Biochemist: The target is the 10 kDa chaperonin from the Terrabacteria group: MIKPINDYVLLEEVMQETTTKSGIIVNTEEEPEDNIGLVVAVSDSVKNIKVNDKVIFESYHTKKVKHDGKEYLMISEKDILGIIE

The starting nanobody, numbered sequentially, is: QVQLVESGGGSVQAGGSLRLSCAASGSISSLRVMGWFRQAPGKEREGVAALIVAAGSTYYANSVKGRFTVSLDNAKNTVYLQMNSLKPEDTALYYCAAATKIYRNRLNPGRYDYWGQGTQVTVSA

Computed backbone of the complex, before any changes:
């Protein structure tokens, strides 16, 4: 598990649903939800965001990282725009 | 690539408890979601519970909320389903499943990549 430092937050992307009401899957690439991430770890200095929060974030400032065969997003707390309840 | 083996099924009277186990092996580092599904005779497979591996967050079908608990033992790569206050309606073949991606609906069986063979749970009145 990656432990963020320096006000960083570790996210996993939440994927967009692509299935129609009829259950037919559209033949397109899987797309992430519109800049929605699930918080999996936070730096000790992060006070307003906790593990398991679902957040809207500024995608331009994300850093994709791969660890143990999984991709994550690293982003500074300041670039997290909101928490979805 | 990933093998899932369920255990812990059996017969119990209504009001009883059972704990299901699902041992994961193989290329398990890629797994992001572990889930439990069930299928009663003549019914479609339905989602029961799911757990996000990294965050530890859990999700439950409304019919089991408050009675069932999903948990993960990372050291053993084993996910559990503790089933309390069992009802005859909980009788089904229970499947462990795993996914490499997170979707908004954690209980959608179409989004799971790996499946166990299932373990039978029977709850008598």
């Amino acid at each position: 598990m990656i432990k963020p430092i320096n006000d960083y937050v570790l996210l996993e992307e939440v994927m967009q649903e692509t299935t129609t009401k009829s259950g037919i899957i559209v033949n397109t690439e899987e797309e992430p939800e519109d800049n929605i991430g699930l918080v999996v770890a936070v730096s000790d200095s992060v006070k307003n965001i906790k593990v398991n929060d679902k957040v809207i974030f500024e995608s331009y400032h994300t850093k994709k990282v791969k660890h143990d065969g999984k991709e994550y997003l690293m982003i500074s707390e300041k670039d997290i725009l909101g928490i979805i309840e | 690539q990933v093998q899932l083996v369920e255990s812990g099924g059996g017969s119990v009277q209504a009001g009883g408890s059972l704990r299901l186990s699902c041992a994961a092996s193989g290329s398990i580092s890629s797994l992001r979601v572990m889930g439990w599904f069930r299928q009663a005779p003549g019914k479609e497979r339905e989602g029961v519970a799911a757990l996000i591996v990294a965050a530890g967050s859990t999700y439950y079908a409304n019919s089991v909320k408050g009675r069932f608990t999903v948990s993960l033992d990372n050291a053993k790569n084993t996910v559990y389903l503790q089933m309390n206050s069992l009802k005859p309606e909980d009788t089904a073949l229970y499947y462990c499943a795993a996914a490499t991606k997170i979707y908004r609906n954690r209980l959608n069986p179409g989004r799971y990549d790996y499946w166990g063979q299932g373990t039978q749970v029977t709850v008598s009145a």

How does it sit?

Structural biologist: All structures and effects here are predictions; nothing is measured. CDR1 meets the target's Glu12 and Lys70, CDR2 rests on its Leu38, Val40 and Asn52, and CDR3 runs along its Met15 to Glu17.

Biochemist: What do threonine in place of Ala55 and glycine in place of Arg111 do to binding?

Structural biologist: Predicted binding strengthens, making this mutant the parent sequence. In CDR2, the larger Thr55 reaches the target's Val51 as well as Val40. In CDR3, Gly111 gives up a salt bridge to the target's Glu17, while the binder's Tyr103 gains packing on target Ile25. Either substitution could be responsible.

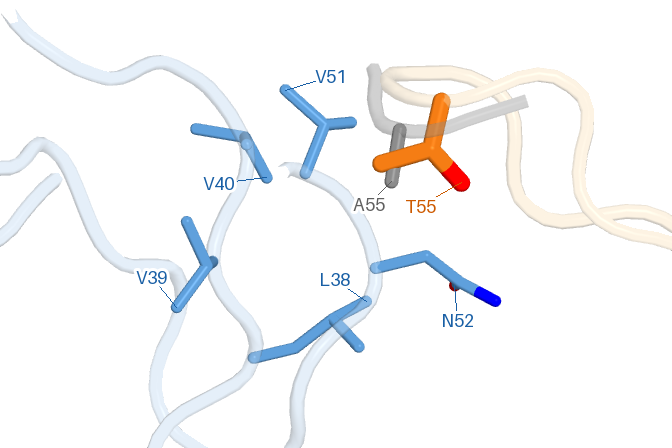
Threonine in place of Ala55 near Val40 and Val51, with the old side chain gray, the new orange and target residues blue. Only one of the repeated predictions is pictured each time, with dashes for its possible hydrogen bonds; the text counts only contacts that most of the models share.

Biochemist: What would one anticipate from histidine in place of Tyr103 and lysine in place of Asn105?

Structural biologist: Much weaker binding is predicted, with no reliable pose. Tyr103 lies across the target's Met15 to Glu17, Ile25 and Thr28, while Asn105's backbone bonds to target Glu17. The smaller histidine may cover that surface poorly.

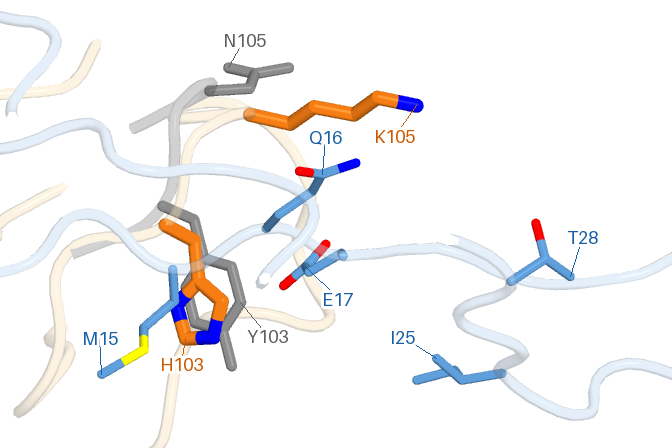
Histidine in place of Tyr103 and lysine in place of Asn105, with target Met15, Glu17 and Ile25.

Biochemist: Your verdict on aspartate in place of Ser29 and tryptophan in place of Arg104?

Structural biologist: Unfavourable; predicted binding falls, and the pose is uncertain. Tryptophan cannot keep Arg104's salt bridge to the target's Asp34, and Asp29 might repel the target's Asp68.

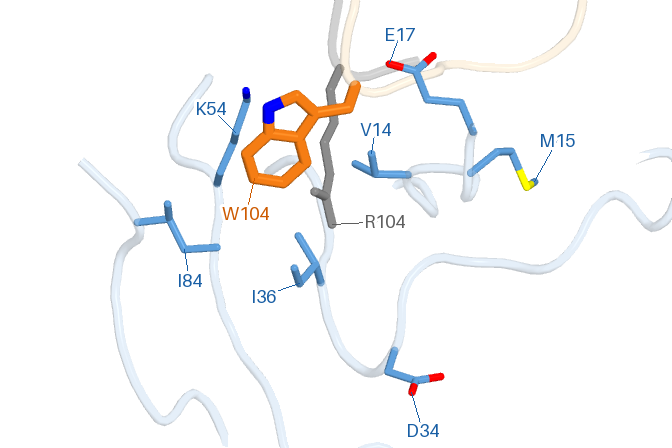
Tryptophan in place of Arg104, with target Glu17, Asp34 and Lys54.

Biochemist: Which way does affinity move with phenylalanine in place of Leu31 and serine in place of Ala54?

Structural biologist: Upward in the model, and both are kept. Phe31 retains the backbone hydrogen bond to the target's Lys70. Ser54 still rests on target Val40, and its hydroxyl adds a bond to target Glu12, plausibly the gain.

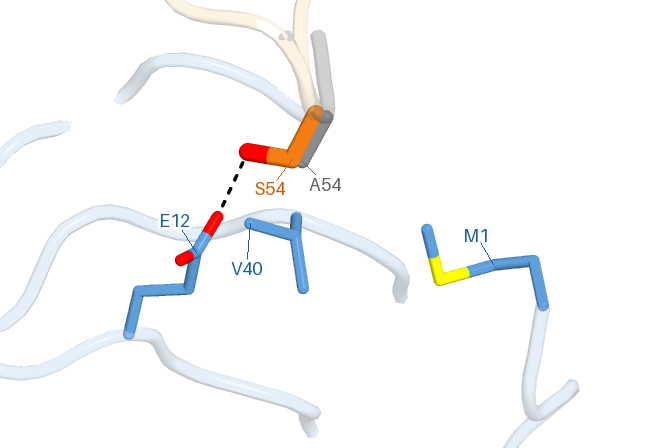
Serine in place of Ala54, with target Met1, Glu12 and Val40.

Biochemist: What follows from arginine in place of Ser30 and asparagine in place of Arg104?

Structural biologist: Stronger predicted binding, so both join the parent sequence. Position 30 only grazes the target either way. Asn104 trades the salt bridge to target Asp34 for a hydrogen bond to target Lys54, which may prefer a neutral neighbour.

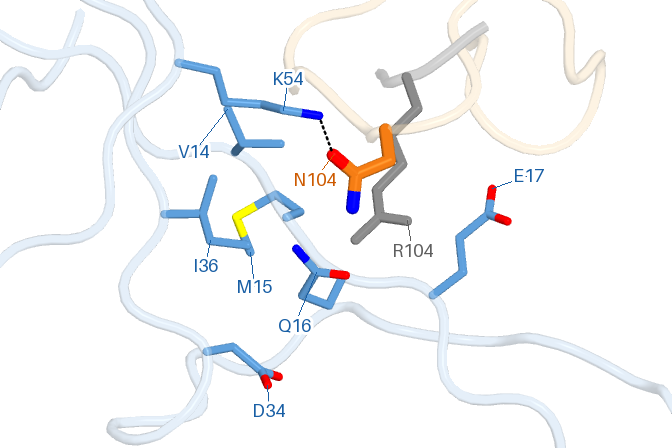
Asparagine in place of Arg104, with target Asp34 and Lys54.

Biochemist: How should isoleucine in place of Ser54 and serine in place of Thr55 compare with the parent sequence?

Structural biologist: Far weaker binding is predicted. Ile54 touches more of the target but loses the hydrogen bond to its Glu12. Of Thr55's contacts with target Leu38, Val40, Val51 and Asn52, serine keeps only Val40. The binder's Phe31 also loses its bond to target Lys70, perhaps because isoleucine crowds the site.

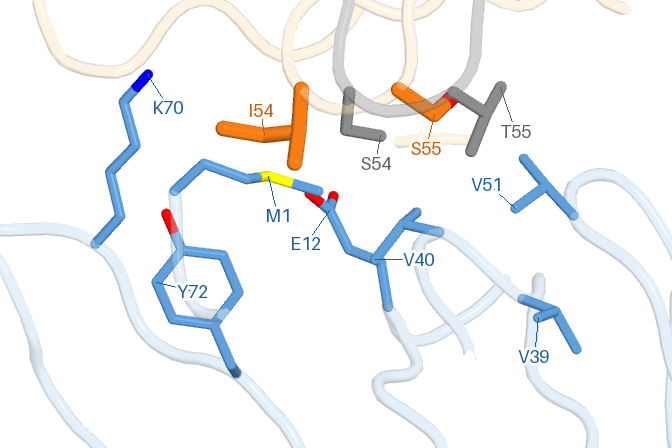
Isoleucine in place of Ser54 and serine in place of Thr55, with target Glu12, Val40 and Lys70.

Biochemist: How do you judge threonine in place of Ser29 and glycine in place of Ser57?

Structural biologist: Neutral; predicted binding is about flat, and the parent sequence stays. Before and after, position 29 merely brushes the target's Asp68 and Lys70, and position 57 its Asn52.

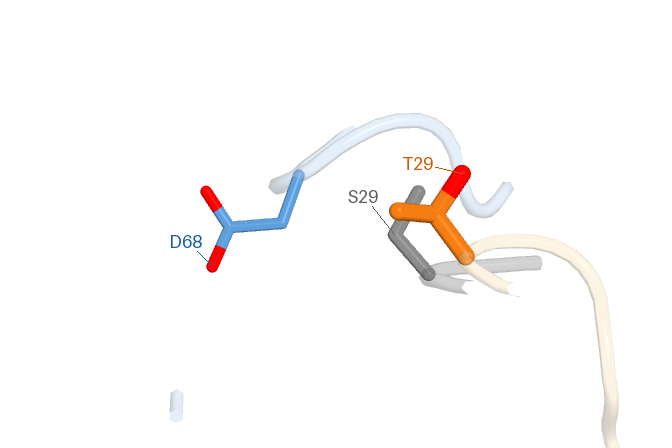
Threonine in place of Ser29, with target Asp68.

Biochemist: Where does affinity go with glutamine in place of Ser29, lysine in place of Arg32 and arginine in place of Tyr103?

Structural biologist: Sharply downward, by prediction. Gln29 remains peripheral. Lys32 rests on the target's Glu12 but loses arginine's salt bridge there, its packing on Lys70 and its bond to the Glu71 backbone. Arg103 gains a salt bridge to target Glu30 but leaves target Asn27. Charge alone seems a poor replacement for these flat side chains.

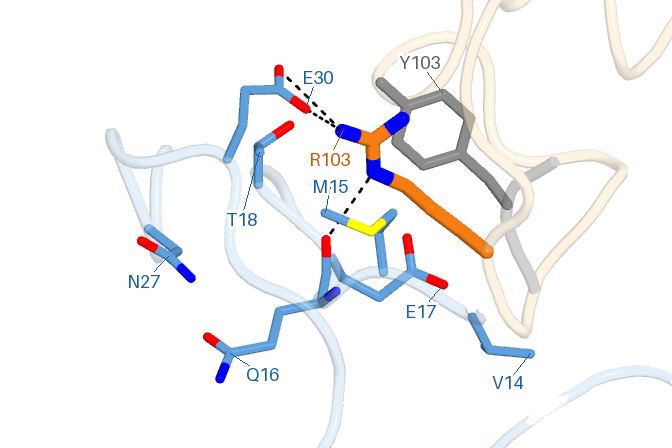
Arginine in place of Tyr103, with target Met15, Asn27 and Glu30.

Biochemist: What is the consequence of leucine in place of Thr55 and histidine in place of Ser57?

Structural biologist: Predicted binding weakens. Leu55 keeps threonine's packing but cannot hydrogen-bond to the target's Asn52. His57 bonds there instead, yet the binder's Ile52 comes off target Leu38. The extra bulk may unseat CDR2.

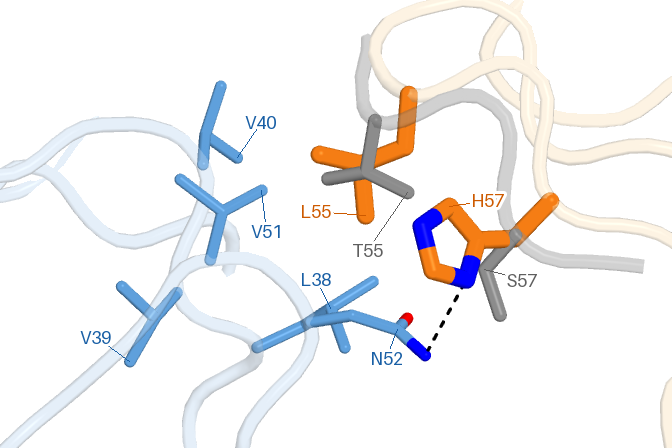
Leucine in place of Thr55 and histidine in place of Ser57, with target Leu38, Val40 and Asn52.

Biochemist: Would one expect isoleucine in place of Tyr103 and threonine in place of Asn104 to help or hurt?

Structural biologist: Much weaker binding is expected, and no dependable pose emerges. Tyrosine's contacts with target Met15, Glu17 and Asn27 are at stake, as is asparagine's bond to target Lys54. Both replacements branch near the backbone and may lack the reach.

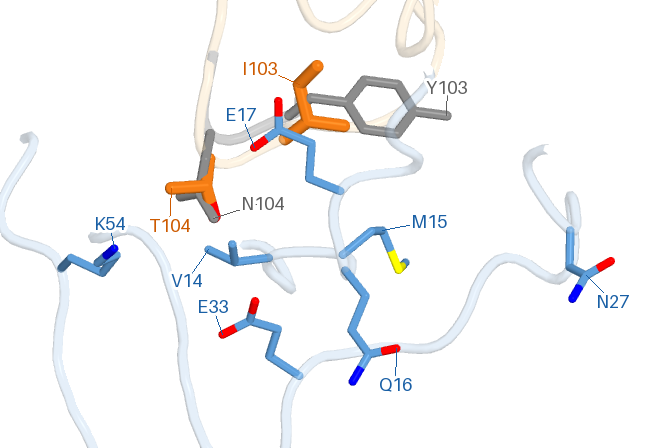
Isoleucine in place of Tyr103 and threonine in place of Asn104, with target Met15, Asn27 and Lys54.

Biochemist: Your verdict on tyrosine in place of Arg32, alanine in place of Ser57 and leucine in place of Ile102?

Structural biologist: Favourable; computed binding rises, and all three carry forward. Tyr32 forgoes the salt bridge but lies against the target's Glu12 and Lys70, still bonding to the Glu71 backbone. Leu102 shifts from target Glu12 to the hydrophobic Val14 and Leu38, probably a better match, and keeps its backbone bond to target Met15. Ala57 remains marginal.

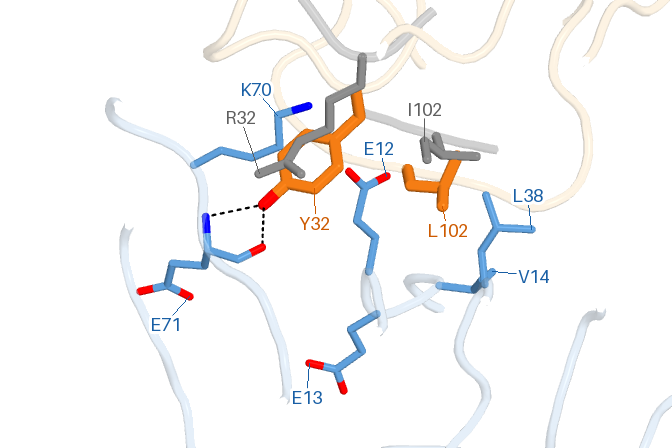
Leucine in place of Ile102 and tyrosine in place of Arg32, with target Glu12, Val14, Leu38 and Lys70.

Biochemist: Which direction does affinity take with valine in place of Ile28 and arginine in place of Gly111?

Structural biologist: It stays roughly put in the model, and neither is kept. Position 28 has no lasting target contact. Arg111 restores the salt bridge to the target's Glu17, but the binder's Asn104 and Asn105 lose their backbone bonds to that residue, possibly cancelling the benefit.

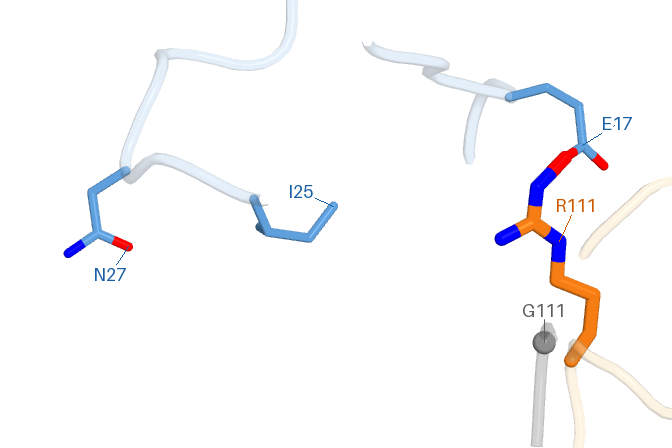
Arginine in place of Gly111, with target Glu17, Ile25 and Asn27.

Biochemist: What happens with valine in place of Ile28, leucine in place of Ile52 and tyrosine in place of Arg106?

Structural biologist: Predicted binding strengthens, giving a new parent sequence. Val28 stays off the interface, and Leu52 sits on target Leu38 as isoleucine does. Arg106 hardly engages the target, whereas Tyr106 hydrogen-bonds to its Lys54. The binder's Ser54 and Tyr59 also gain bonds to target Lys70 and Asn52 respectively, so credit is hard to assign.

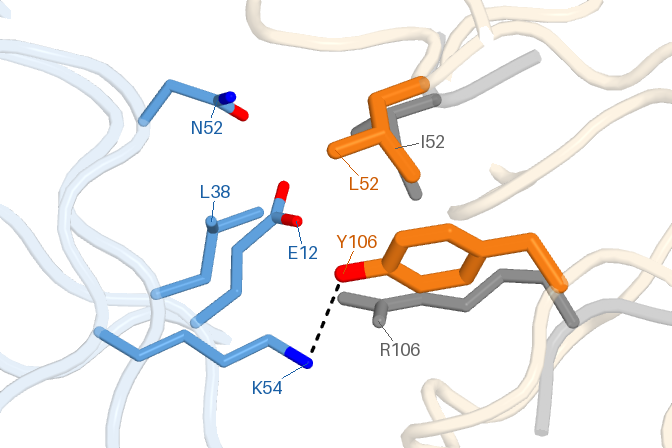
Leucine in place of Ile52 and tyrosine in place of Arg106, with target Leu38 and Lys54.

Biochemist: What would one anticipate for proline in place of Leu52 and glycine in place of Asn104?

Structural biologist: Far weaker binding is expected, without a trustworthy pose. Proline may distort CDR2 where leucine meets target Leu38. Glycine removes the side chain bonding to target Lys54 and may loosen the backbone holding target Glu17.

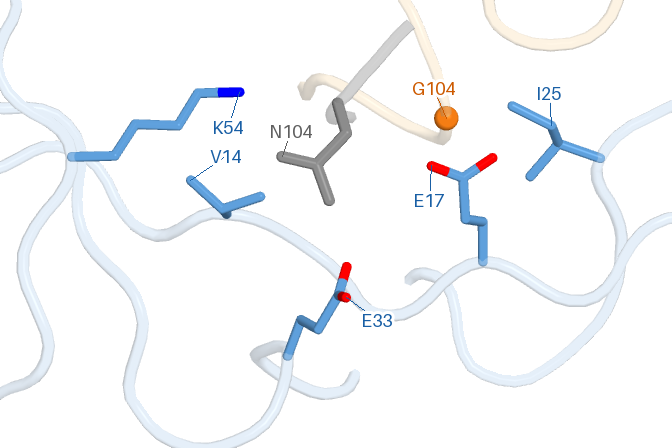
Glycine in place of Asn104, overlaid on the parent sequence's pose, with target Glu17 and Lys54.

Biochemist: How do you rate methionine in place of Phe31 and glutamine in place of Gly111?

Structural biologist: Unfavourable; predicted binding drops. Met31 keeps the backbone bond to the target's Lys70, although the binder's Ser29 loses its own, and Gln111 gains a bond to target Glu17. These contacts do not clearly explain the decline.

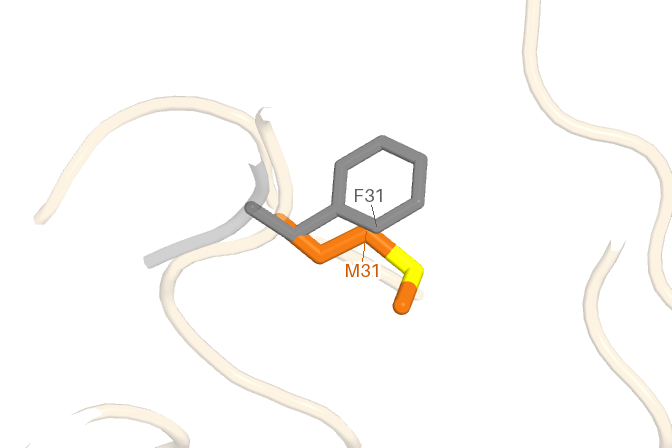
Methionine in place of Phe31, with no target residue near enough to draw.

Biochemist: Which way does affinity move with leucine in place of Tyr32, leucine in place of Tyr106 and aspartate in place of Gly110?

Structural biologist: Steeply downward in the prediction. Leu32 keeps the target's Lys70 but loses Glu12 and the Glu71 backbone, and Leu106 cannot bond to target Lys54. Position 110 stays marginal, so the missing tyrosines are the likelier cause.

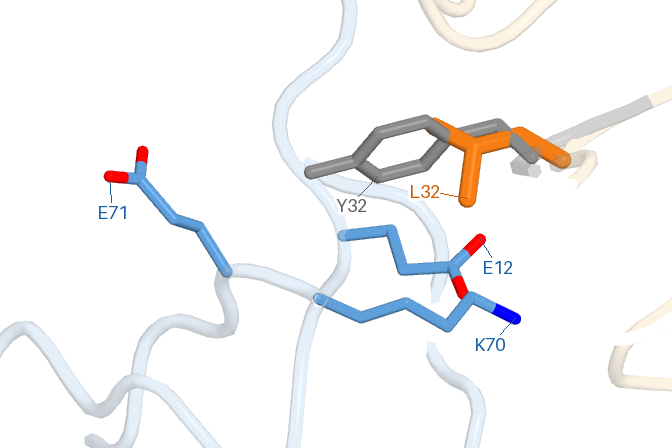
Leucine in place of Tyr32, with target Glu12, Lys70 and Glu71.

Biochemist: Which design is best overall?

Structural biologist: The mutant that introduces Val28, Leu52 and Tyr106, predicted to bind far better than the start, with a confident interface: QVQLVESGGGSVQAGGSLRLSCAASGSVSRFYVMGWFRQAPGKEREGVAALLVSTGATYYANSVKGRFTVSLDNAKNTVYLQMNSLKPEDTALYYCAAATKLYNNYLNPGGYDYWGQGTQVTVSA

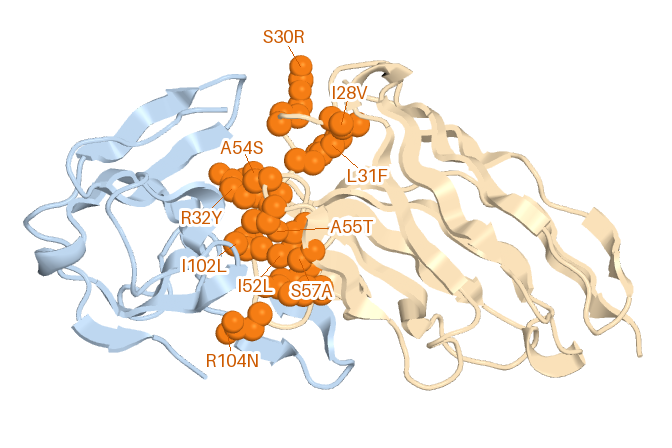
The final complex, with the target pale blue, the binder pale orange and side chains differing from the start as orange spheres.

Biochemist: What does this target want from a binder?

Structural biologist: Since the substitutions come in groups, individual preferences are inferences. In CDR1, the predictions favor tyrosine at 32 against the target's Glu12 and Lys70, with backbone bonds to Lys70 from 29 and 31. In CDR2, they favor leucine at 52 on target Leu38, and small hydroxyl residues, serine at 54 and threonine at 55, that pack on target Val40 while hydrogen-bonding nearby. In CDR3, they favor leucine at 102 on target Val14 and Leu38, tyrosine at 103 along target Met15 to Glu17, and neutral polar partners for target Lys54: asparagine at 104 and tyrosine at 106.

They argue against replacing Tyr103, bulky hydrophobic residues at 54 or 55, proline at 52, and tryptophan, threonine or glycine at 104. An added salt bridge offers no assured gain in predicted affinity, particularly when backbone hydrogen bonds are lost with it.